# Minibinder mutations against a DUF6438 domain-containing protein

The target is a DUF6438 domain-containing protein from unclassified Alphaproteobacteria.

Target sequence: MIGRLRILLAGSLAALACACSPAEQGVIKAQEGDAVIVLAEGACETTCPVYATTLHPDGSYMMHGERFVRTIGVQEGVLDQTAWARAETALEEVQFWTLKPDQTASSLPSCQPGPPVVDITWRTAEGRQKTLKYRVGCGENAIRRLVAELRAAMSFNELVWTDERFAPDGSR

Starting binder: MFENYSEEEIKFLYKLYKYVDEKGIDDLDEIAKKAFEMSDDEEKARKAITALIIAAEYGEINFDDLIKFVQ

The predicted pose of the binder on its target:
Amino acid sequence: MIGRLRILLAGSLAALACACSPAEQGVIKAQEGDAVIVLAEGACETTCPVYATTLHPDGSYMMHGERFVRTIGVQEGVLDQTAWARAETALEEVQFWTLKPDQTASSLPSCQPGPPVVDITWRTAEGRQKTLKYRVGCGENAIRRLVAELRAAMSFNELVWTDERFAPDGSR
Amino acid sequence: MFENYSEEEIKFLYKLYKYVDEKGIDDLDEIAKKAFEMSDDEEKARKAITALIIAAEYGEINFDDLIKFVQ
Repeated sequence: MIGRLRILLAGSLAALACACSPAEQGVIKAQEGDAVIVLAEGACETTCPVYATTLHPDGSYMMHGERFVRTIGVQEGVLDQTAWARAETALEEVQFWTLKPDQTASSLPSCQPGPPVVDITWRTAEGRQKTLKYRVGCGENAIRRLVAELRAAMSFNELVWTDERFAPDGSR
Repeated sequence: MFENYSEEEIKFLYKLYKYVDEKGIDDLDEIAKKAFEMSDDEEKARKAITALIIAAEYGEINFDDLIKFVQ
């Protein structure tokens, strides 16, 4: 009676991902599987900051400012080490995963087309992801509080906000 | 900030703002309802509501800026 031989190839050195350069490996790892929280605030009928901030669990961030922001372009850095925990707590408290994902239209009198749309994206380490779209004035009050907490966690007042009507470079 | 607002629209915005501030109204729906009560011009009311909602979202409207537009 002949025994079955199975050779398990340990794909051990598929760490032969060393086929990628260290810089390319770093970029791939930064994009791949990372948990993120993204807050993006859109244009409005007047002068609203147009930007997106991406926050990582280690507190690293990337902010892309487009209009009416303190600094136009890409800014990178590291926030307070509590930033991720504060943002994640705010998302958990509103039960983010249960919210209707599109809150850009309603019959509310405050739901008008002129205020900005805010996009909130949460991707978990396990790969669960959701984007909530919220027009200011159209959604639940809990979402308005969530946006305020995310702004605080992401240092909106220091990184995004300017008291000037125009961006610091004079653009509108 | 109010380049697309007419003088009449800015005057209405200022009137609504003063009412909201004096009454201490901070509910966005209550502000919107009041704006539609105060004006038969739906577009004028919509633009005023929009401006006040944005101000409430990002911080209060600079009062000096509003005065510049109505004076």

All structures and binding effects described here are computed, not measured.

## Step 1: Ile49Arg, Glu57Lys, Tyr58Phe, Asp65His

Once these mutations are introduced, the predicted interaction weakens sharply. No reliable bound structure emerges. In the starting design, which stays the incumbent, binder Glu57 forms salt bridges with target Arg144 and Arg151. Lysine would put a positive charge between them, a plausible cause, though the other mutations may contribute.

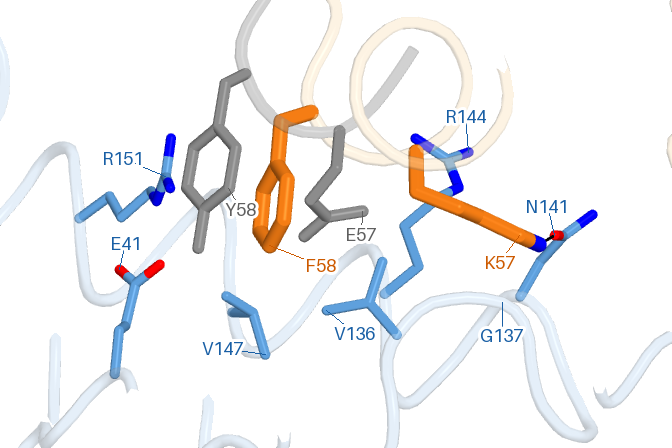
Tyr58Phe and Glu57Lys (old side chains gray, new orange), with target residues in blue, including Glu41, Arg144 and Arg151. Dashes in these pictures mark polar contacts in a single prediction; the discussion ignores those that don't recur across predictions.

## Step 2: Ile49Leu, Ile53Thr, Ile54Leu, Tyr58Arg

The modelled interaction between the target and this variant suffers heavily. Binder Tyr58 lies against target Cys48, Pro49 and Pro116, among others. Arg58 gives these up and brings like charge close to target Arg151, whose salt bridge with binder Glu57 disappears. The smaller, polar Thr53 keeps target Val136 but loses Ser110 and Pro115.

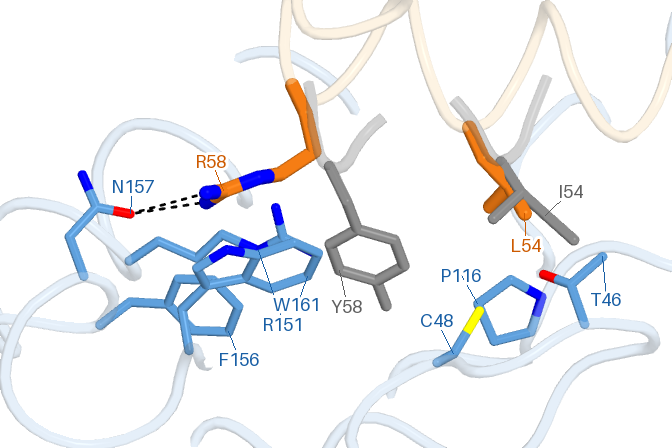
Tyr58Arg and Ile54Leu, with target Cys48, Pro116, Arg151 and Trp161.

## Step 3: Met1Leu, Arg46Trp, Thr50Leu, Phe69Glu

If the binder undergoes these mutations, its complex is expected to form far less readily. No convincing placement is found. Tryptophan cannot reproduce binder Arg46's salt bridge to target Glu45, and leucine may be too bulky where Thr50 meets target Gly114 and Pro115. Neither effect is isolated.

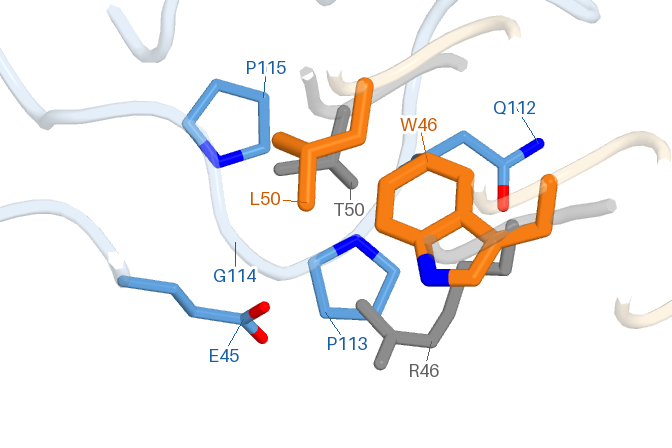
Arg46Trp and Thr50Leu, with target Glu45, Gln112, Gly114 and Pro115.

## Step 4: Glu3Gln

This variant's predicted binding parallels the incumbent's. Neither side chain at this binder loop position makes lasting contact with the target, so the charge seems dispensable. The mutation is not kept.

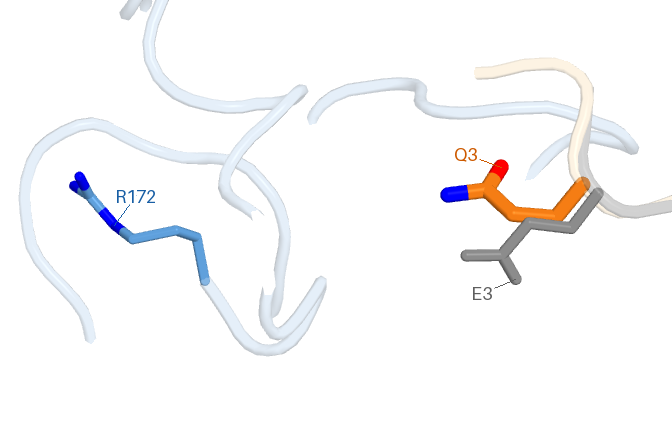
Glu3Gln, with target Arg172.

## Step 5: Ile54Val

Computed binding under Ile54Val is preserved. The shorter side chain on binder helix 3 still touches target Cys44 and Cys48, but no longer Pro115. Valine keeps isoleucine's branched, nonpolar character, which apparently suffices. The incumbent retains Ile54.

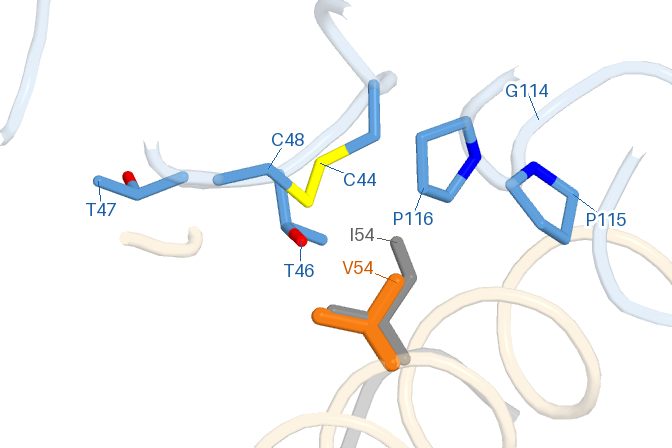
Ile54Val, with target Cys44, Cys48 and Pro115.

## Step 6: Glu3Val, Lys33Ala, Phe36Leu, Asp65Glu

This variant is predicted to be a weaker binder than the incumbent. On binder helix 2, Ala33 only grazes target Pro109, against which Lys33 rests, and Leu36 loses phenylalanine's light contact with Pro109 and Gln112. Positions 3 and 65 have no steady target contact, so thinner cover over Pro109 is the likelier explanation.

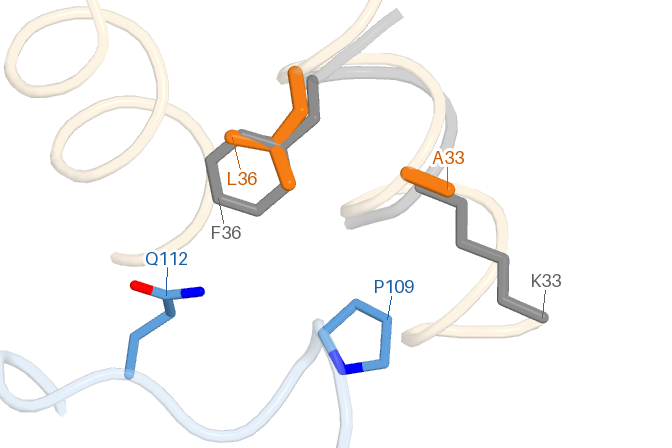
Lys33Ala and Phe36Leu, with target Pro109 and Gln112.

## Step 7: Lys33Gln

Once Lys33Gln is introduced, the modelled interaction persists essentially unaltered. Glutamine rests on target Pro109 as lysine does, suggesting that length matters more here than charge. The incumbent stands.

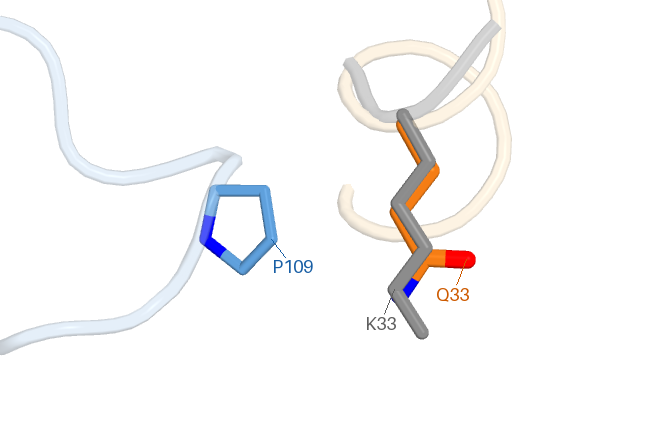
Lys33Gln, with target Pro109.

## Step 8: Tyr58Phe

The predicted interaction between the target and this variant is largely unaffected. Phenylalanine loses the hydrogen bond to target Glu41 and the contact with Pro116, but still sits against Cys48, Pro49, Arg151, Phe156 and Trp161. The ring appears to matter more than the hydroxyl, and this mutation alone cannot explain step 1. Tyr58 stays.

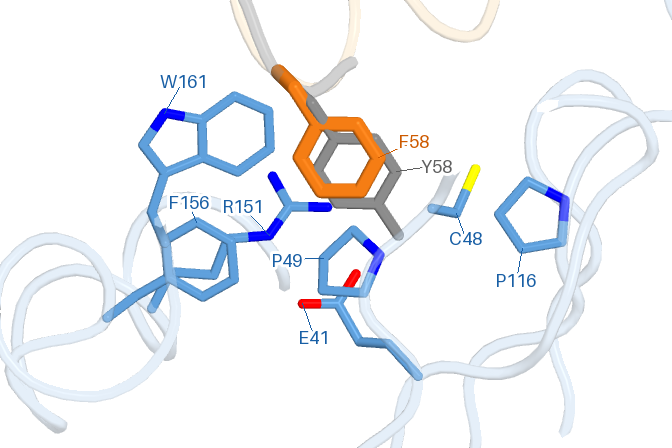
Tyr58Phe, with target Glu41, Cys48, Pro49, Phe156 and Trp161.

## Step 9: Glu3Asp, Phe36Tyr, Ile54Leu, Tyr58Arg

With these mutations, the complex is expected to form much less readily. Binder Tyr36 gains a hydrogen bond to target Gln112, but of tyrosine's partners Arg58 keeps only Trp161. Binder Glu57 again loses its salt bridge to target Arg151. This echoes step 2 and points to Arg58, although Ile54Leu accompanies it both times.

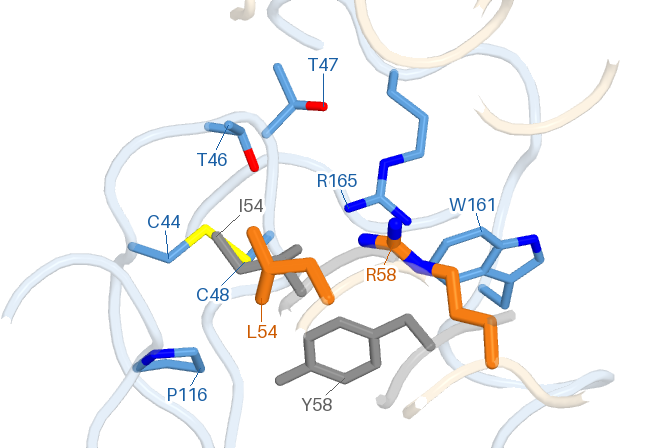
Tyr58Arg and Ile54Leu, with target Cys48, Pro116 and Trp161.

## Step 10: Leu28Tyr

This variant's predicted binding outperforms the incumbent's. On binder helix 2, leucine only leans on target Arg144. Tyrosine keeps that contact, adds a hydrogen bond to Arg144 and reaches Val136. A large ring with a polar tip seems to suit this mixed surface, even though binder Glu57 loses its salt bridge to Arg144. The variant becomes the incumbent.

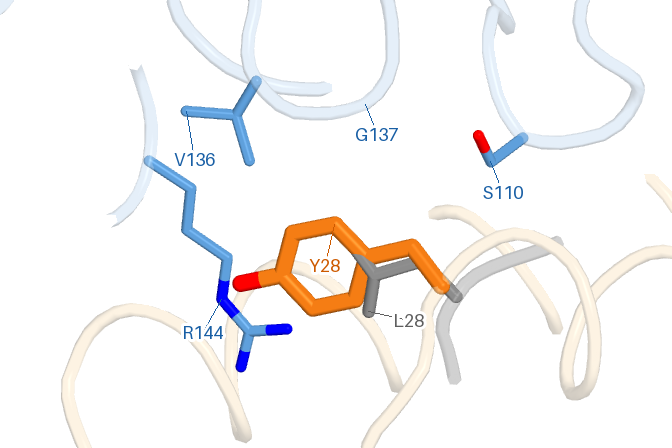
Leu28Tyr, with target Val136 and Arg144.

## Step 11: Ile67Leu

Modelled binding under Ile67Leu is preserved. Neither residue, on binder helix 4, steadily engages the target, and the conservative swap is not carried forward.

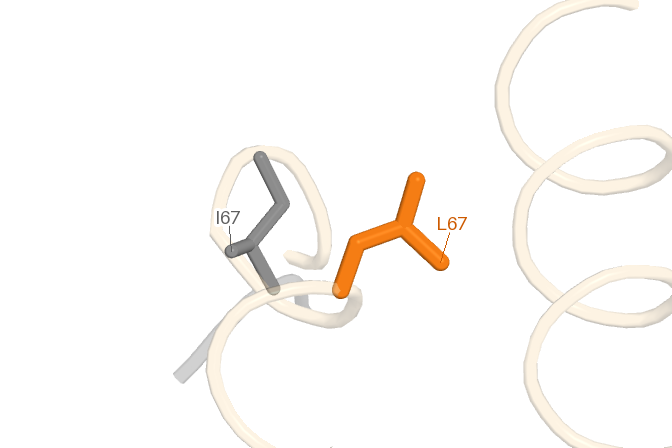
Ile67Leu, with the old binder laid onto the new pose and no target residue close enough to draw.

## Step 12: Arg46Phe, Ile49Leu, Glu57Thr, Phe69Val

This variant is predicted to be a far weaker binder than the incumbent. It yields no dependable complex. Threonine is too short and uncharged to replace binder Glu57's salt bridge with target Arg151, and Phe46 cannot pair with target Glu45. Both losses may matter, but the step does not separate them.

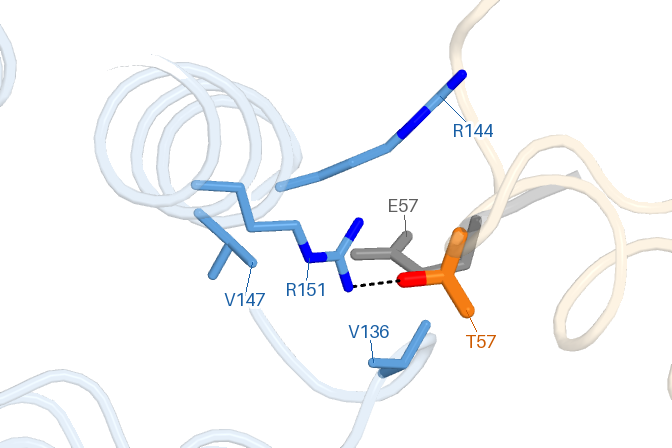
Glu57Thr, with target Val136, Arg144, Val147 and Arg151.

## Step 13: Ala32Gly, Arg46Lys, Ala56Gln, Glu60Asn

Once these mutations are introduced, the predicted interaction strengthens. Binder Asn60 hydrogen-bonds to the backbone of target Thr47, whereas Glu60 only brushes Trp161 and Arg165. Binder Glu57 regains its salt bridge to target Arg144, which Gln56, like alanine, merely skims.

These gains may outweigh the losses: Gly32 loosens contact with target Pro109 and Ser110, and Lys46 keeps Gln112 but drops the Glu45 salt bridge, which thus looks nonessential. No single mutation can be credited, and all four enter the incumbent.

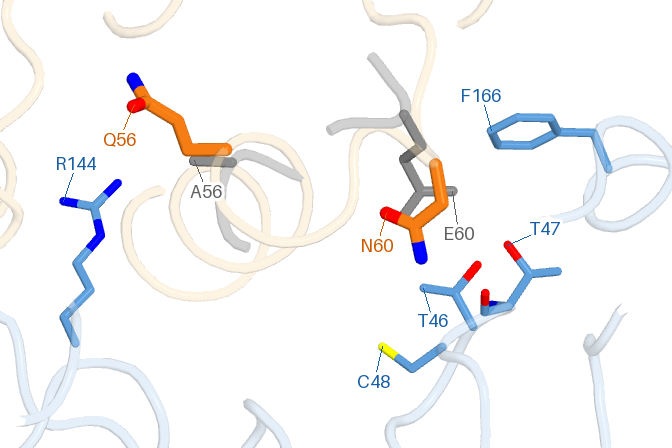
Glu60Asn and Ala56Gln, with the old binder laid onto the new pose and target residues including Thr47 and Arg144.

## Step 14: Asp26Glu

The computed interaction with this variant is about the same as with the incumbent. This binder loop residue hydrogen-bonds to target Arg144 through its backbone, which a longer side chain leaves intact. Asp26 stays.

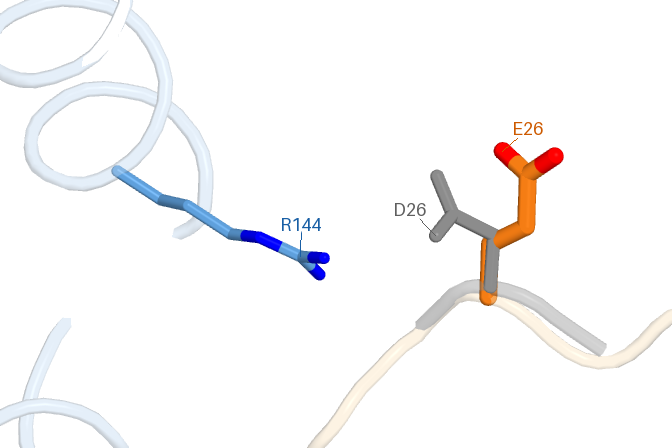
Asp26Glu, with target Arg144.

## Step 15: Ile53Ala

If the binder undergoes Ile53Ala, its complex is expected to form less readily. Isoleucine on binder helix 3 fits against target Ser110 and Val136, while alanine only just reaches Pro115 and Val136. The lost nonpolar bulk probably explains the decline, and Ile53 is retained.

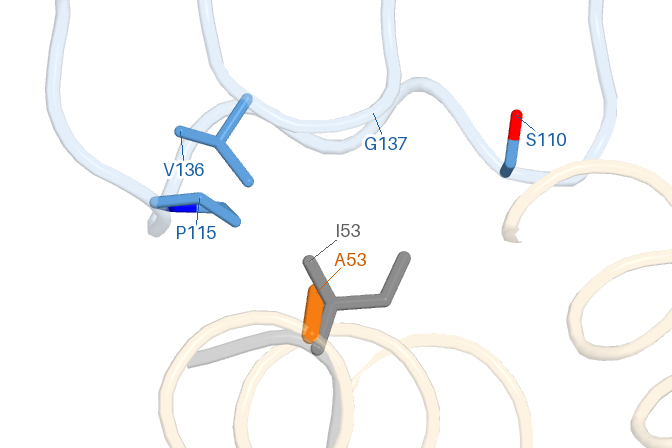
Ile53Ala, with target Ser110, Pro115 and Val136.

## Final design

The best design comes from step 13 and carries Leu28Tyr, Ala32Gly, Arg46Lys, Ala56Gln and Glu60Asn. It is predicted to bind better than the start, with a confidently modelled interface.

Final binder: MFENYSEEEIKFLYKLYKYVDEKGIDDYDEIGKKAFEMSDDEEKAKKAITALIIAQEYGNINFDDLIKFVQ

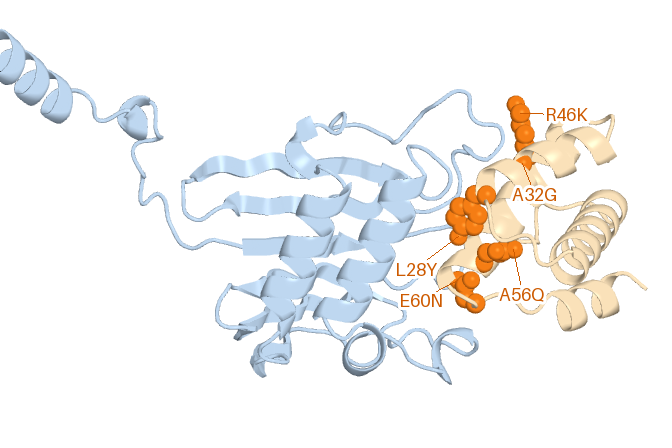
The final complex, with the target pale blue, the binder pale orange and side chains that differ from the start as orange spheres.

## What the target wants from a binder

The predictions favor an interface built on binder helix 3 and supported by helix 2. Single mutations give the clearest guidance: tyrosine at binder position 28 against target Val136 and Arg144, and a bulky nonpolar residue at 53 against Ser110 and Val136. Position 54 accepts isoleucine or valine beside target Cys44, position 58 either tyrosine or phenylalanine against Cys48 and Pro49, and position 33 lysine or glutamine over Pro109.

Combined mutations suggest, less firmly, keeping binder Glu57 opposite target Arg144 and Arg151, and placing asparagine at 60 near the Thr47 backbone. They argue against positive charge at binder positions 57 or 58, removing the acid at 57, aromatic residues at 46, and trimming 33 and 36 together. Conservative changes at 3, 26 and 67 make little predicted difference.